# Tuning an antibody against a RelE/ParE family toxin

The target is a type II toxin-antitoxin system RelE/ParE family toxin.

Target sequence: MAYYVEWSPRARQVLRSMEKDLAERIASKVMDIQFAPYHFVEKLIGENAWRMRVGDYRVILDINEPEKKIEVLELGHRKNIYKK

Starting antibody Fv, with each chain numbered sequentially: VH: QVQLPESGPRLVKPSETLSLTCSVSGEDITSSGSSSTWIRQHPGKGLEWIGNILLGTVPIYSPSLKTRLTISIDTSKNQFYLRLNSATAADTAVYYCARESYLETEKGQTYSTVGVWGQGTTVTVSS VL: DIVMTQSPLSLPVTPGEPASISCRSSQSLLNSKGNQALDWYLQKPGQSPQLLIYLASYRLSGVPDRFSGSGSGTYFTLKISRVEAEDVGVYYCMQNLKIPKTFGQGTKVEIK

The two are predicted to dock like this:
Amino acid sequence: MAYYVEWSPRARQVLRSMEKDLAERIASKVMDIQFAPYHFVEKLIGENAWRMRVGDYRVILDINEPEKKIEVLELGHRKNIYKK
Amino acid sequence: QVQLPESGPRLVKPSETLSLTCSVSGEDITSSGSSSTWIRQHPGKGLEWIGNILLGTVPIYSPSLKTRLTISIDTSKNQFYLRLNSATAADTAVYYCARESYLETEKGQTYSTVGVWGQGTTVTVSS
Amino acid sequence: DIVMTQSPLSLPVTPGEPASISCRSSQSLLNSKGNQALDWYLQKPGQSPQLLIYLASYRLSGVPDRFSGSGSGTYFTLKISRVEAEDVGVYYCMQNLKIPKTFGQGTKVEIK
């Protein structure tokens, strides 16, 4: 059963700031995990969140198991995603 | 052949919601790599990209409209929608729905851009 | 957002003569694949826009070879080698490098 994917305003703003081709690739990769999200993500230590890698970019996710929902919380370049 | 008729009320009162439907025929709205797009054309002026649903999953809106705009999709009806809240006279325009087409370079690289347009529907916001 | 500026805004032509339309962008349209993400559309009177040229210089199938596009970076040109009566309408450039897509103001080509 596929998970429903939502995109936070913050994640959408980052997609808006990048080249269309890169934004499409990231969106496509996130949609690919709808059927088996835990196979493609890592749980973040010390956080209630998950991480997925797309090239040099990192996607921070919330996975709501009762609702079968994936929320894309943040995304960014690997050098910037955990900056304070 | 892909066709994109727009439908919805042609007259909208100020402060009400402008609502349009794009009915897609000739292709599945969930086609890989395709984006469902709304573009408008103001009277006597040029084209304005309003927003899309990127790859059928990510609603992306023009910054000038984002606080009032919702674009959504119903895959079971093969339709996508535009809702623009708090309409004003500045929203009077011809509204087009559109879909991206896949194209190739001589080197075989793929490229997608707006390639199929609906016929357009005029929406007037007036008392 | 990338600002697109067309010149001229109005272009009266005599049939059989050449026509040239320019488009400038506020930033380079070179994409990561090495292509110029600039497309040209024609809106004939009473019709929806139609794609003519993609990636600055590629003619869409069915577009006559009298249309040619060129340019790179921030400056692009659409040329019509011999204007025909059916070429009248408003020509738009559009950048497809970044979201949101943005259009030039349009160039109205008409027979004088």
């Amino acid at each position: 059963m596929a998970y429903y994917v939502e995109w936070s305003p913050r994640a959408r703003q980052v997609l808006r700031s990048m080249e269309k081709d890169l934004a499409e690739r990231i969106a496509s990769k996130v949609m690919d995990i709808q059927f088996a999200p835990y196979h493609f993500v890592e749980k973040l230590i010390g956080e209630n969140a998950w991480r997925m890698r797309v090239g040099d970019y990192r996607v921070i996710l919330d996975i709501n198991e009762p609702e079968k929902k994936i929320e894309v919380l943040e995304l960014g370049h690997r050098k910037n995603i955990y900056k304070k | 052949q892909v066709q994109l008729p727009e439908s919805g009320p042609r007259l909208v009162k100020p402060s009400e919601t402008l609502s349009l439907t794009c009915s897609v025929s000739g292709e599945d709205i969930t086609s890989s790599g395709s984006s469902s797009t709304w573009i408008r054309q103001h009277p006597g002026k040029g084209l304005e990209w309003i927003g899309n649903i990127l790859l059928g999953t990510v609603p992306i809106y023009s910054p000038s409209l984002k606080t009032r705009l919702t674009i959504s999709i119903d895959t079971s009806k093969n339709q996508f929608y535009l809702r623009l809240n708090s309409a004003t006279a500045a929203d009077t325009a011809v509204y087009y729905c559109a879909r991206e087409s896949y194209l190739e370079t001589e080197k075989g690289q793929t490229y997608s851009t707006v390639g199929v347009w609906g016929q357009g529907t005029t929406v007037t916001v007036s008392s | 957002d990338i600002v697109m500026t067309q010149s001229p805004l109005s272009l009266p032509v005599t049939p059989g003569e050449p026509a040239s339309i320019s488009c400038r962008s506020s930033q380079s349209l070179l994409n990561s694949k090495g292509n110029q993400a600039l497309d040209w559309y024609l809106q004939k009177p009473g019709q929806s826009p139609q794609l003519l040229i993609y990636l600055a210089s590629y003619r869409l199938s069915g577009v006559p070879d009298r249309f040619s596009g060129s340019g790179s970076g921030t400056y692009f040109t659409l040329k019509i080698s011999r204007v025909e009566a059916e070429d009248v309408g408003v020509y738009y450039c559009m950048q497809n490098l970044k979201i949101p897509k943005t259009f030039g103001q349009g160039t109205k080509v008409e027979i004088k």

All structures and changes in binding described here are computed from modelled interfaces, and none is measured.

## 1. Heavy L54W

Heavy L54W gives a poorer predicted binder. The original leucine, in CDR-H2, rests against A23 and E24 on a target helix. With tryptophan, the complex cannot be modelled reliably, so the new contacts are unknown. The large, rigid indole may not fit where leucine does. The starting antibody remains the working design.

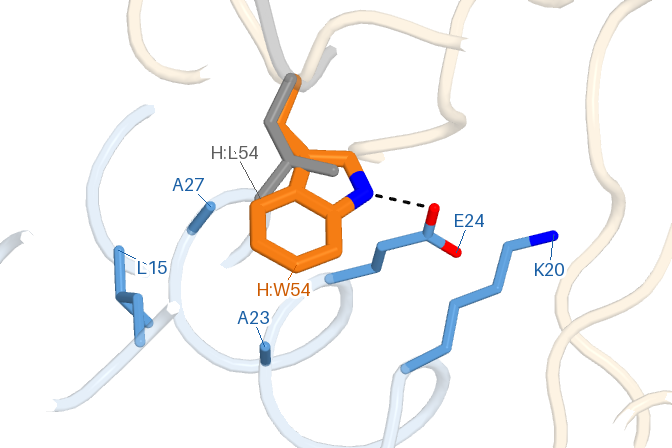
Heavy L54W near target A23, E24 and A27, with the old side chain in gray, the new one in orange and target residues in blue. Only one of the repeated predictions is pictured each time, with dashes for its possible hydrogen bonds; the text follows the consensus of the predictions, so the two can differ.

## 2. Heavy E100Y

Swapping heavy E100 for tyrosine is expected to hurt. This CDR-H3 glutamate forms a salt bridge with target K20 but also lies near the like-charged target E24. Tyrosine gives up both attraction and repulsion, and no dependable pose emerges. The salt bridge may be worth more than the repulsion costs, so glutamate stays.

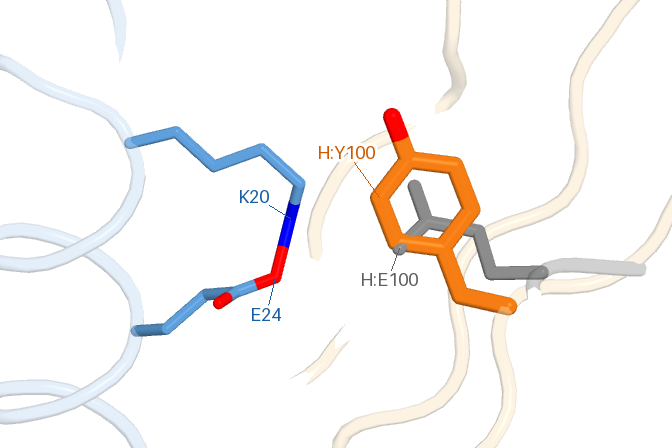
Heavy E100Y with target K20 and E24.

## 3. Heavy I60G

The heavy I60G candidate is predicted to bind more weakly. Isoleucine in this CDR-H2 position leans on target R12, whose long side chain offers a partly nonpolar surface. Glycine has no side chain to cover it and can loosen the backbone. Either could matter, though the candidate's placement is too uncertain to tell. The swap is dropped.

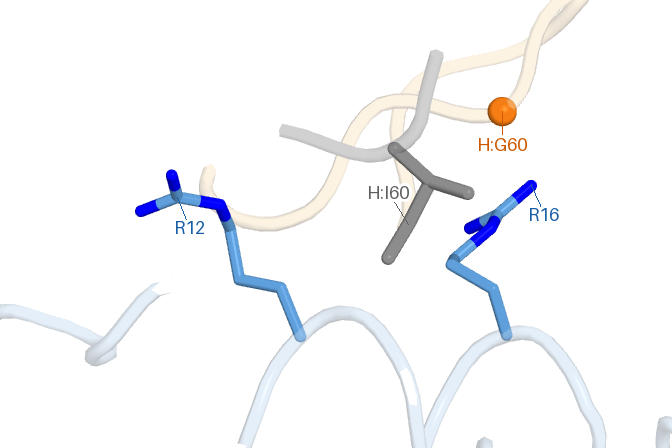
Heavy I60G beside target R12 and R16.

## 4. Heavy V58F

With heavy V58F, the antibody is a poorer predicted binder. The CDR-H2 valine nestles among W7, on a target strand, and the helical target residues R12 and L15. Phenylalanine is also hydrophobic but considerably larger, and it yields no trustworthy model. Crowding is a plausible cause, and the working design keeps valine.

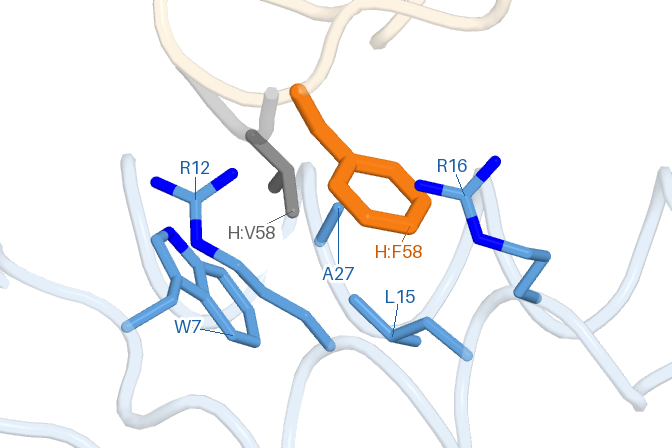
Heavy V58F among target W7, R12 and L15.

## 5. Light I99Y

Light I99Y is predicted to bind more tightly. In CDR-L3, isoleucine touches target R16, whereas tyrosine lies against target K20. An aromatic face suits lysine's hydrocarbon stem and can also attract its positive charge, which may explain the gain. Elsewhere, heavy L54 picks up target A27 and heavy L55 lets go of target E24. This candidate becomes the working design.

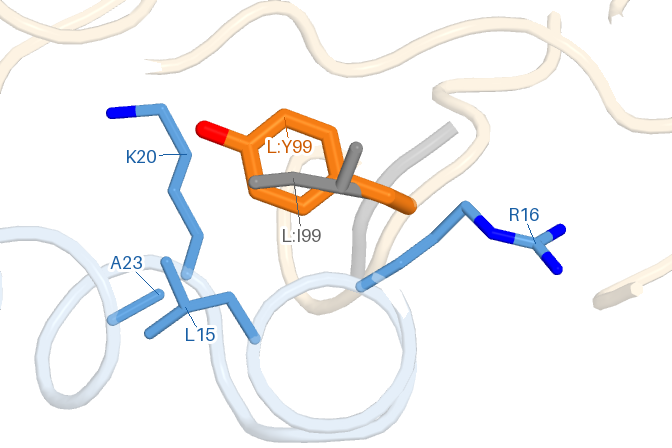
Light I99Y with target R16, K20 and A23.

## 6. Heavy Y61M

Heavy Y61M leaves predicted binding about the same. Tyrosine at this CDR-H2 position only grazes target R16, and so does methionine. With so little contact either way, trading a ring for a flexible chain seems to matter little. The working design retains tyrosine.

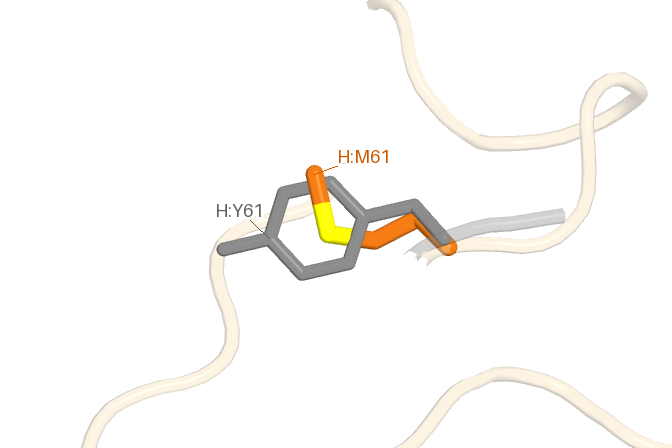
Heavy Y61M, with no target residue near enough to draw.

## 7. Light N31H

The light N31H swap makes a far poorer predicted binder. The asparagine, in CDR-L1, just brushes target E19 and D21, and the histidine candidate has no reliable pose. Such faint contacts do not explain the size of the loss. Perhaps the bulkier ring disturbs neighboring light S32 and K33, which engage those same acidic residues. The swap is set aside.

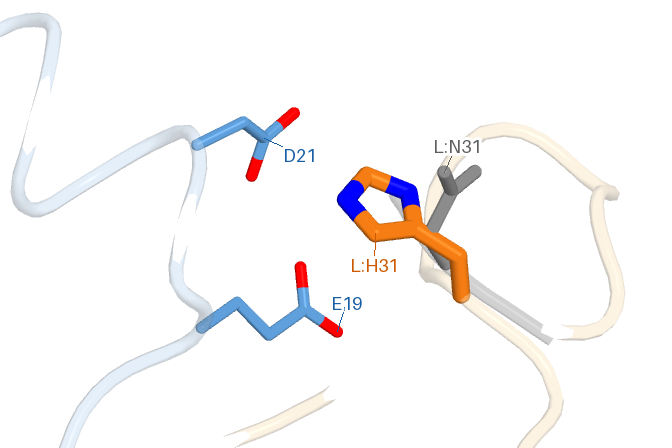
Light N31H near target E19 and D21.

## 8. Heavy T57W

Replacing heavy T57 with tryptophan is expected to hurt. The CDR-H2 threonine hydrogen-bonds to target W7 and touches target M31, while tryptophan keeps only the M31 contact. Heavy L54 also loses target A23, and heavy L55 loses target A27. The added bulk appears to unsettle the loop without finding new partners, and threonine stays.

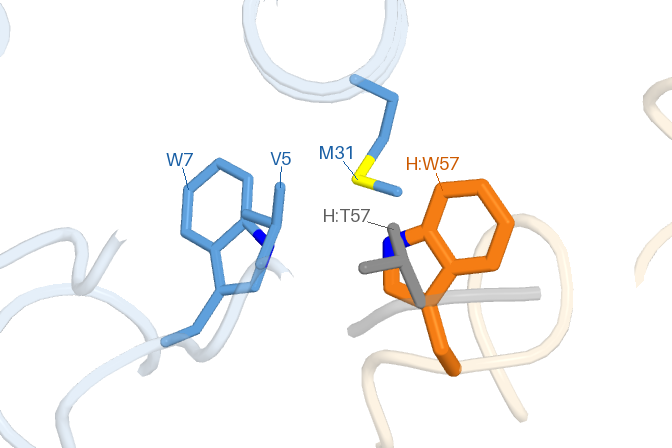
Heavy T57W with target V5, W7 and M31.

## 9. Light N31S

Light N31S produces a better predicted binder. Asparagine skims target E19 and D21, while the smaller serine skims only E19. The new contact appears nearby, where light K33 now settles against target D21. Together with the histidine result, this suggests that a small residue here gives CDR-L1 room to approach the target. Serine joins light Y99 in the working design.

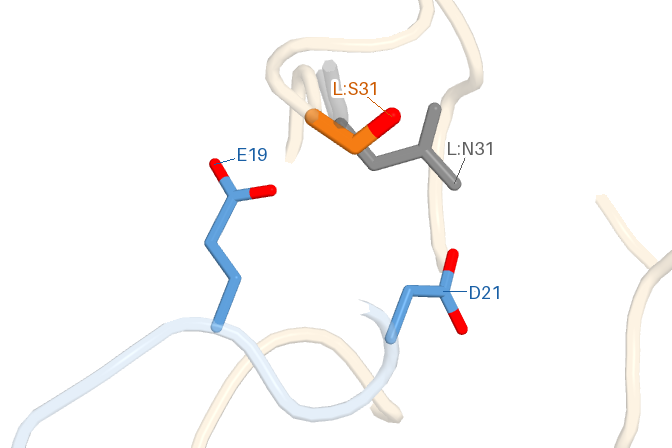
Light N31S beside target E19 and D21.

## 10. Heavy L54Q

The heavy L54Q candidate is predicted to bind far more weakly. In the working design, this leucine covers target A23, E24 and A27. Glutamine is similar in size, but its polar amide is a poor partner for alanine methyl groups. The pose is uncertain, so this is only a likely explanation. With the tryptophan result, it suggests that both shape and hydrophobicity matter. Leucine is kept.

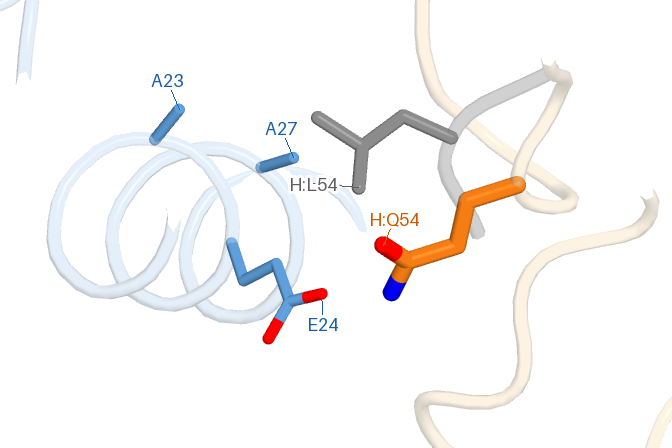
Heavy L54Q laid onto the earlier design's pose, with target A23, E24 and A27.

## 11. Light P100E

Light P100E is expected to help. The CDR-L3 proline has no consistent contact with the target. Glutamate lies along target R16, forms a salt bridge with it and makes a backbone-to-backbone hydrogen bond to it. The swap supplies both a complementary charge and the backbone NH that proline lacks, and either may contribute.

The heavy chain's contacts shift too. Heavy P59 gains a backbone hydrogen bond to target R12, and heavy I60 gains contact with target R12 and L15. Heavy L54 loses target A23, and heavy T57 loses both its hydrogen bond and its packing with target W7. The working design takes on the glutamate.

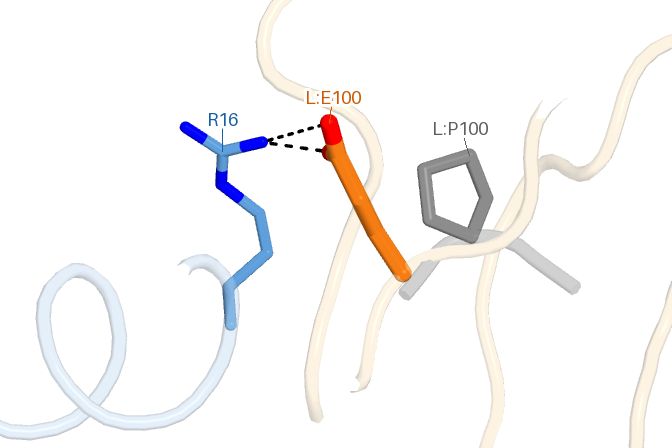
Light P100E with target R16.

## 12. Heavy L54F

Phenylalanine at heavy L54 gives a far poorer predicted binder. The ring touches target E24 and A27, just as leucine does, but heavy L55 loses target A27 and light K98 loses target M18. The flat ring may alter how the antibody sits. Since tryptophan and glutamine also fare worse, this site seems to prefer leucine's branched, nonpolar shape, and leucine remains.

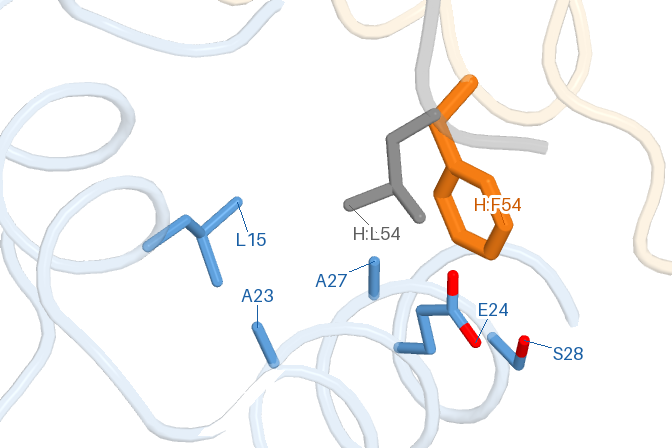
Heavy L54F with target A23, E24, A27 and S28.

## 13. Heavy P59L

With heavy P59L, the candidate is predicted to bind far more weakly. The CDR-H2 backbone hydrogen bond to target R12 survives, but heavy V58 loses R12 and heavy I60 loses target R12 and L15. New hydrogen bonds, from heavy S112 to target K20 and from light K98 to the backbone of target S17, apparently do not compensate. Proline probably holds its neighbors in position, and it stays.

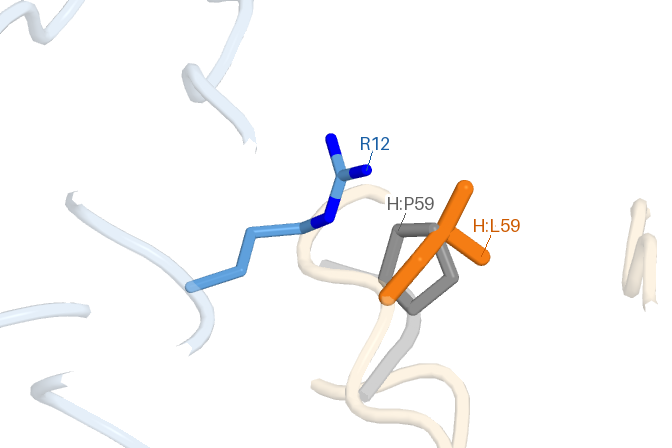
Heavy P59L next to target R12.

## 14. Heavy S32R

Heavy S32R makes no appreciable difference to predicted binding. Neither serine nor arginine at this CDR-H1 position keeps contact with the target. Even a long, charged side chain seems to add nothing without a partner in reach. The working design is unchanged.

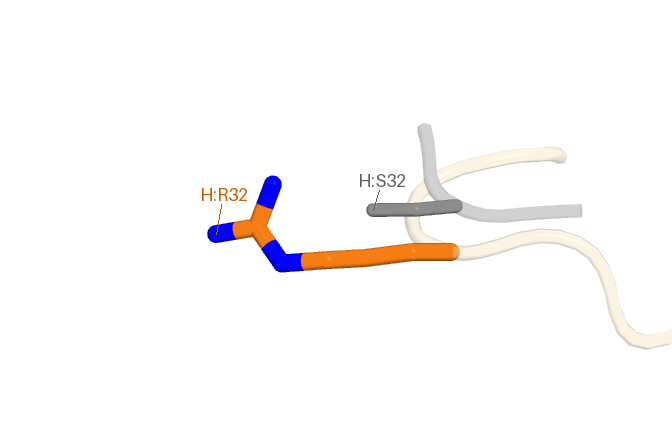
Heavy S32R, with no target residue close enough to show.

## 15. Light A37K

Predicted binding holds roughly level with light A37K. The CDR-L1 alanine has no lasting target contact, whereas lysine reaches target D21 and forms a salt bridge. The contacts alone do not explain why this brings no gain. The cost of ordering and desolvating lysine may cancel the attraction, especially as light K33 already pairs with D21. Alanine is retained.

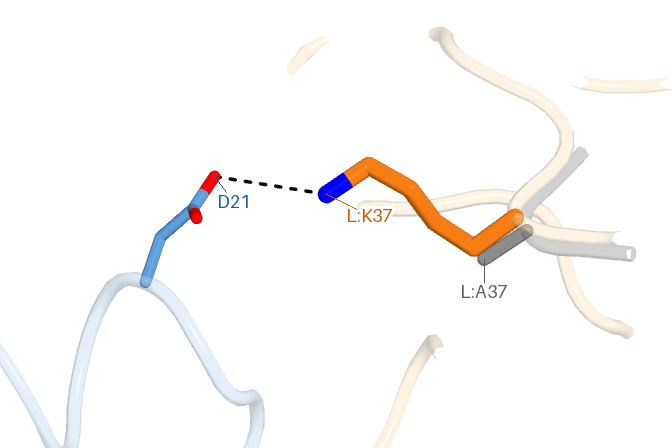
Light A37K with target D21.

## 16. Heavy I60F

The heavy I60F swap is expected to hurt. Isoleucine now touches target R12, L15 and R16, and phenylalanine keeps only L15 and R16. Heavy P59 also loses its backbone hydrogen bond to target R12, and light K98 loses target M18.

Some changes look favorable: heavy V58 reaches target L15, heavy S112 and light K98 gain hydrogen bonds, and heavy E100 is no longer close to target E24. Still, both glycine and phenylalanine do worse here, which suggests that isoleucine is well sized to hold target R12. It stays in the working design.

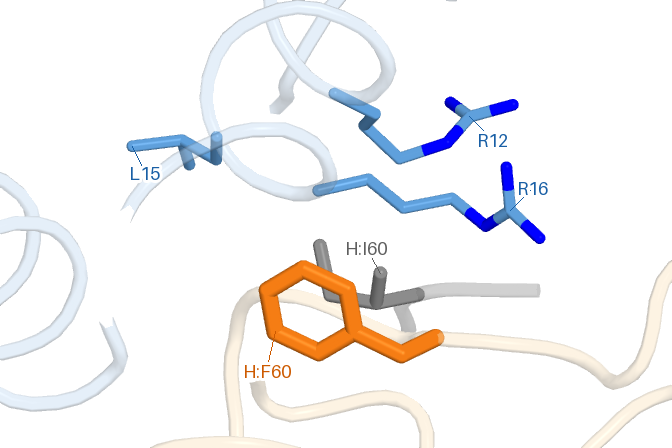
Heavy I60F with target R12, L15 and R16.

## 17. Heavy L55V

Heavy L55V is a far poorer predicted binder. The CDR-H2 leucine rests on target A27 and S28, while valine makes no sustained target contact. Heavy L54 loses A27 as well. In exchange, heavy T57 touches A27, light Y99 touches target E24, and light K98 hydrogen-bonds to the backbone of target S17. Valine is probably too short to reach the helix, and the swap is not kept.

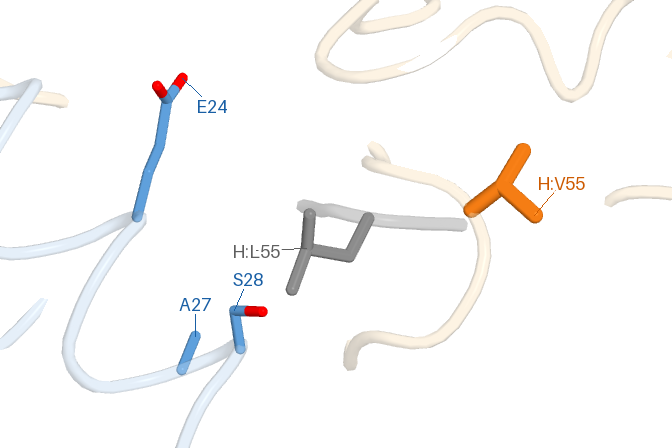
Heavy L55V near target E24, A27 and S28.

## The final design

The best design carries light I99Y, N31S and P100E, with the heavy chain unchanged. It is predicted to bind far more tightly than the starting antibody, although its modelled interface is only moderately confident.

Final sequences: VH: QVQLPESGPRLVKPSETLSLTCSVSGEDITSSGSSSTWIRQHPGKGLEWIGNILLGTVPIYSPSLKTRLTISIDTSKNQFYLRLNSATAADTAVYYCARESYLETEKGQTYSTVGVWGQGTTVTVSS VL: DIVMTQSPLSLPVTPGEPASISCRSSQSLLSSKGNQALDWYLQKPGQSPQLLIYLASYRLSGVPDRFSGSGSGTYFTLKISRVEAEDVGVYYCMQNLKYEKTFGQGTKVEIK

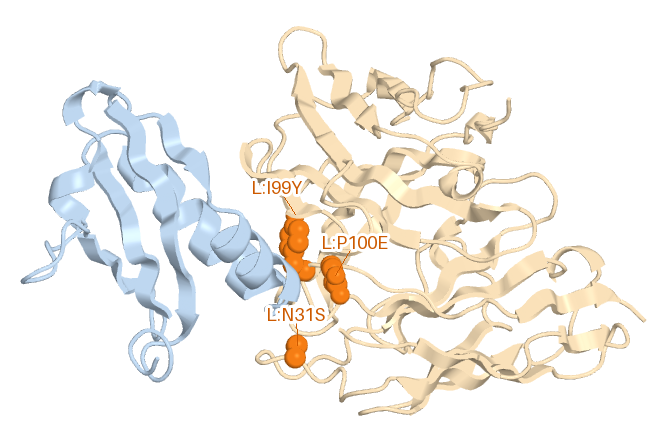
The whole final complex, with the target in pale blue, the antibody in pale orange and the side chains that differ from the start as orange spheres.

## What this target wants from a binder

The predictions favor a closely fitted, mostly aliphatic CDR-H2. Heavy L54 and L55 cover the target helix at E24, A27 and S28, while heavy V58 and I60 cover target W7, R12, L15 and R16. Heavy P59 appears to brace this stretch, and compact heavy T57 meets target M31.

Around the target's charged residues, the predictions favor complementary partners. Target R16 pairs with light E100 and D1. Target K20 takes a salt bridge from heavy E100 and an aromatic neighbor in light Y99, which in the final model also touches target R16 and A23 and makes a backbone hydrogen bond with target M18. Target E19 and D21 are met by light S32 and K33, with a small serine preferred at light 31.

The predictions disfavor aromatic bulk at heavy 54, 57, 58 and 60, glutamine at heavy 54, shorter residues at heavy 55 and 60, and histidine at light 31. They also argue for keeping heavy P59 and E100. Extra positive charge at heavy 32 or light 37 brings no predicted benefit, even where it adds a salt bridge.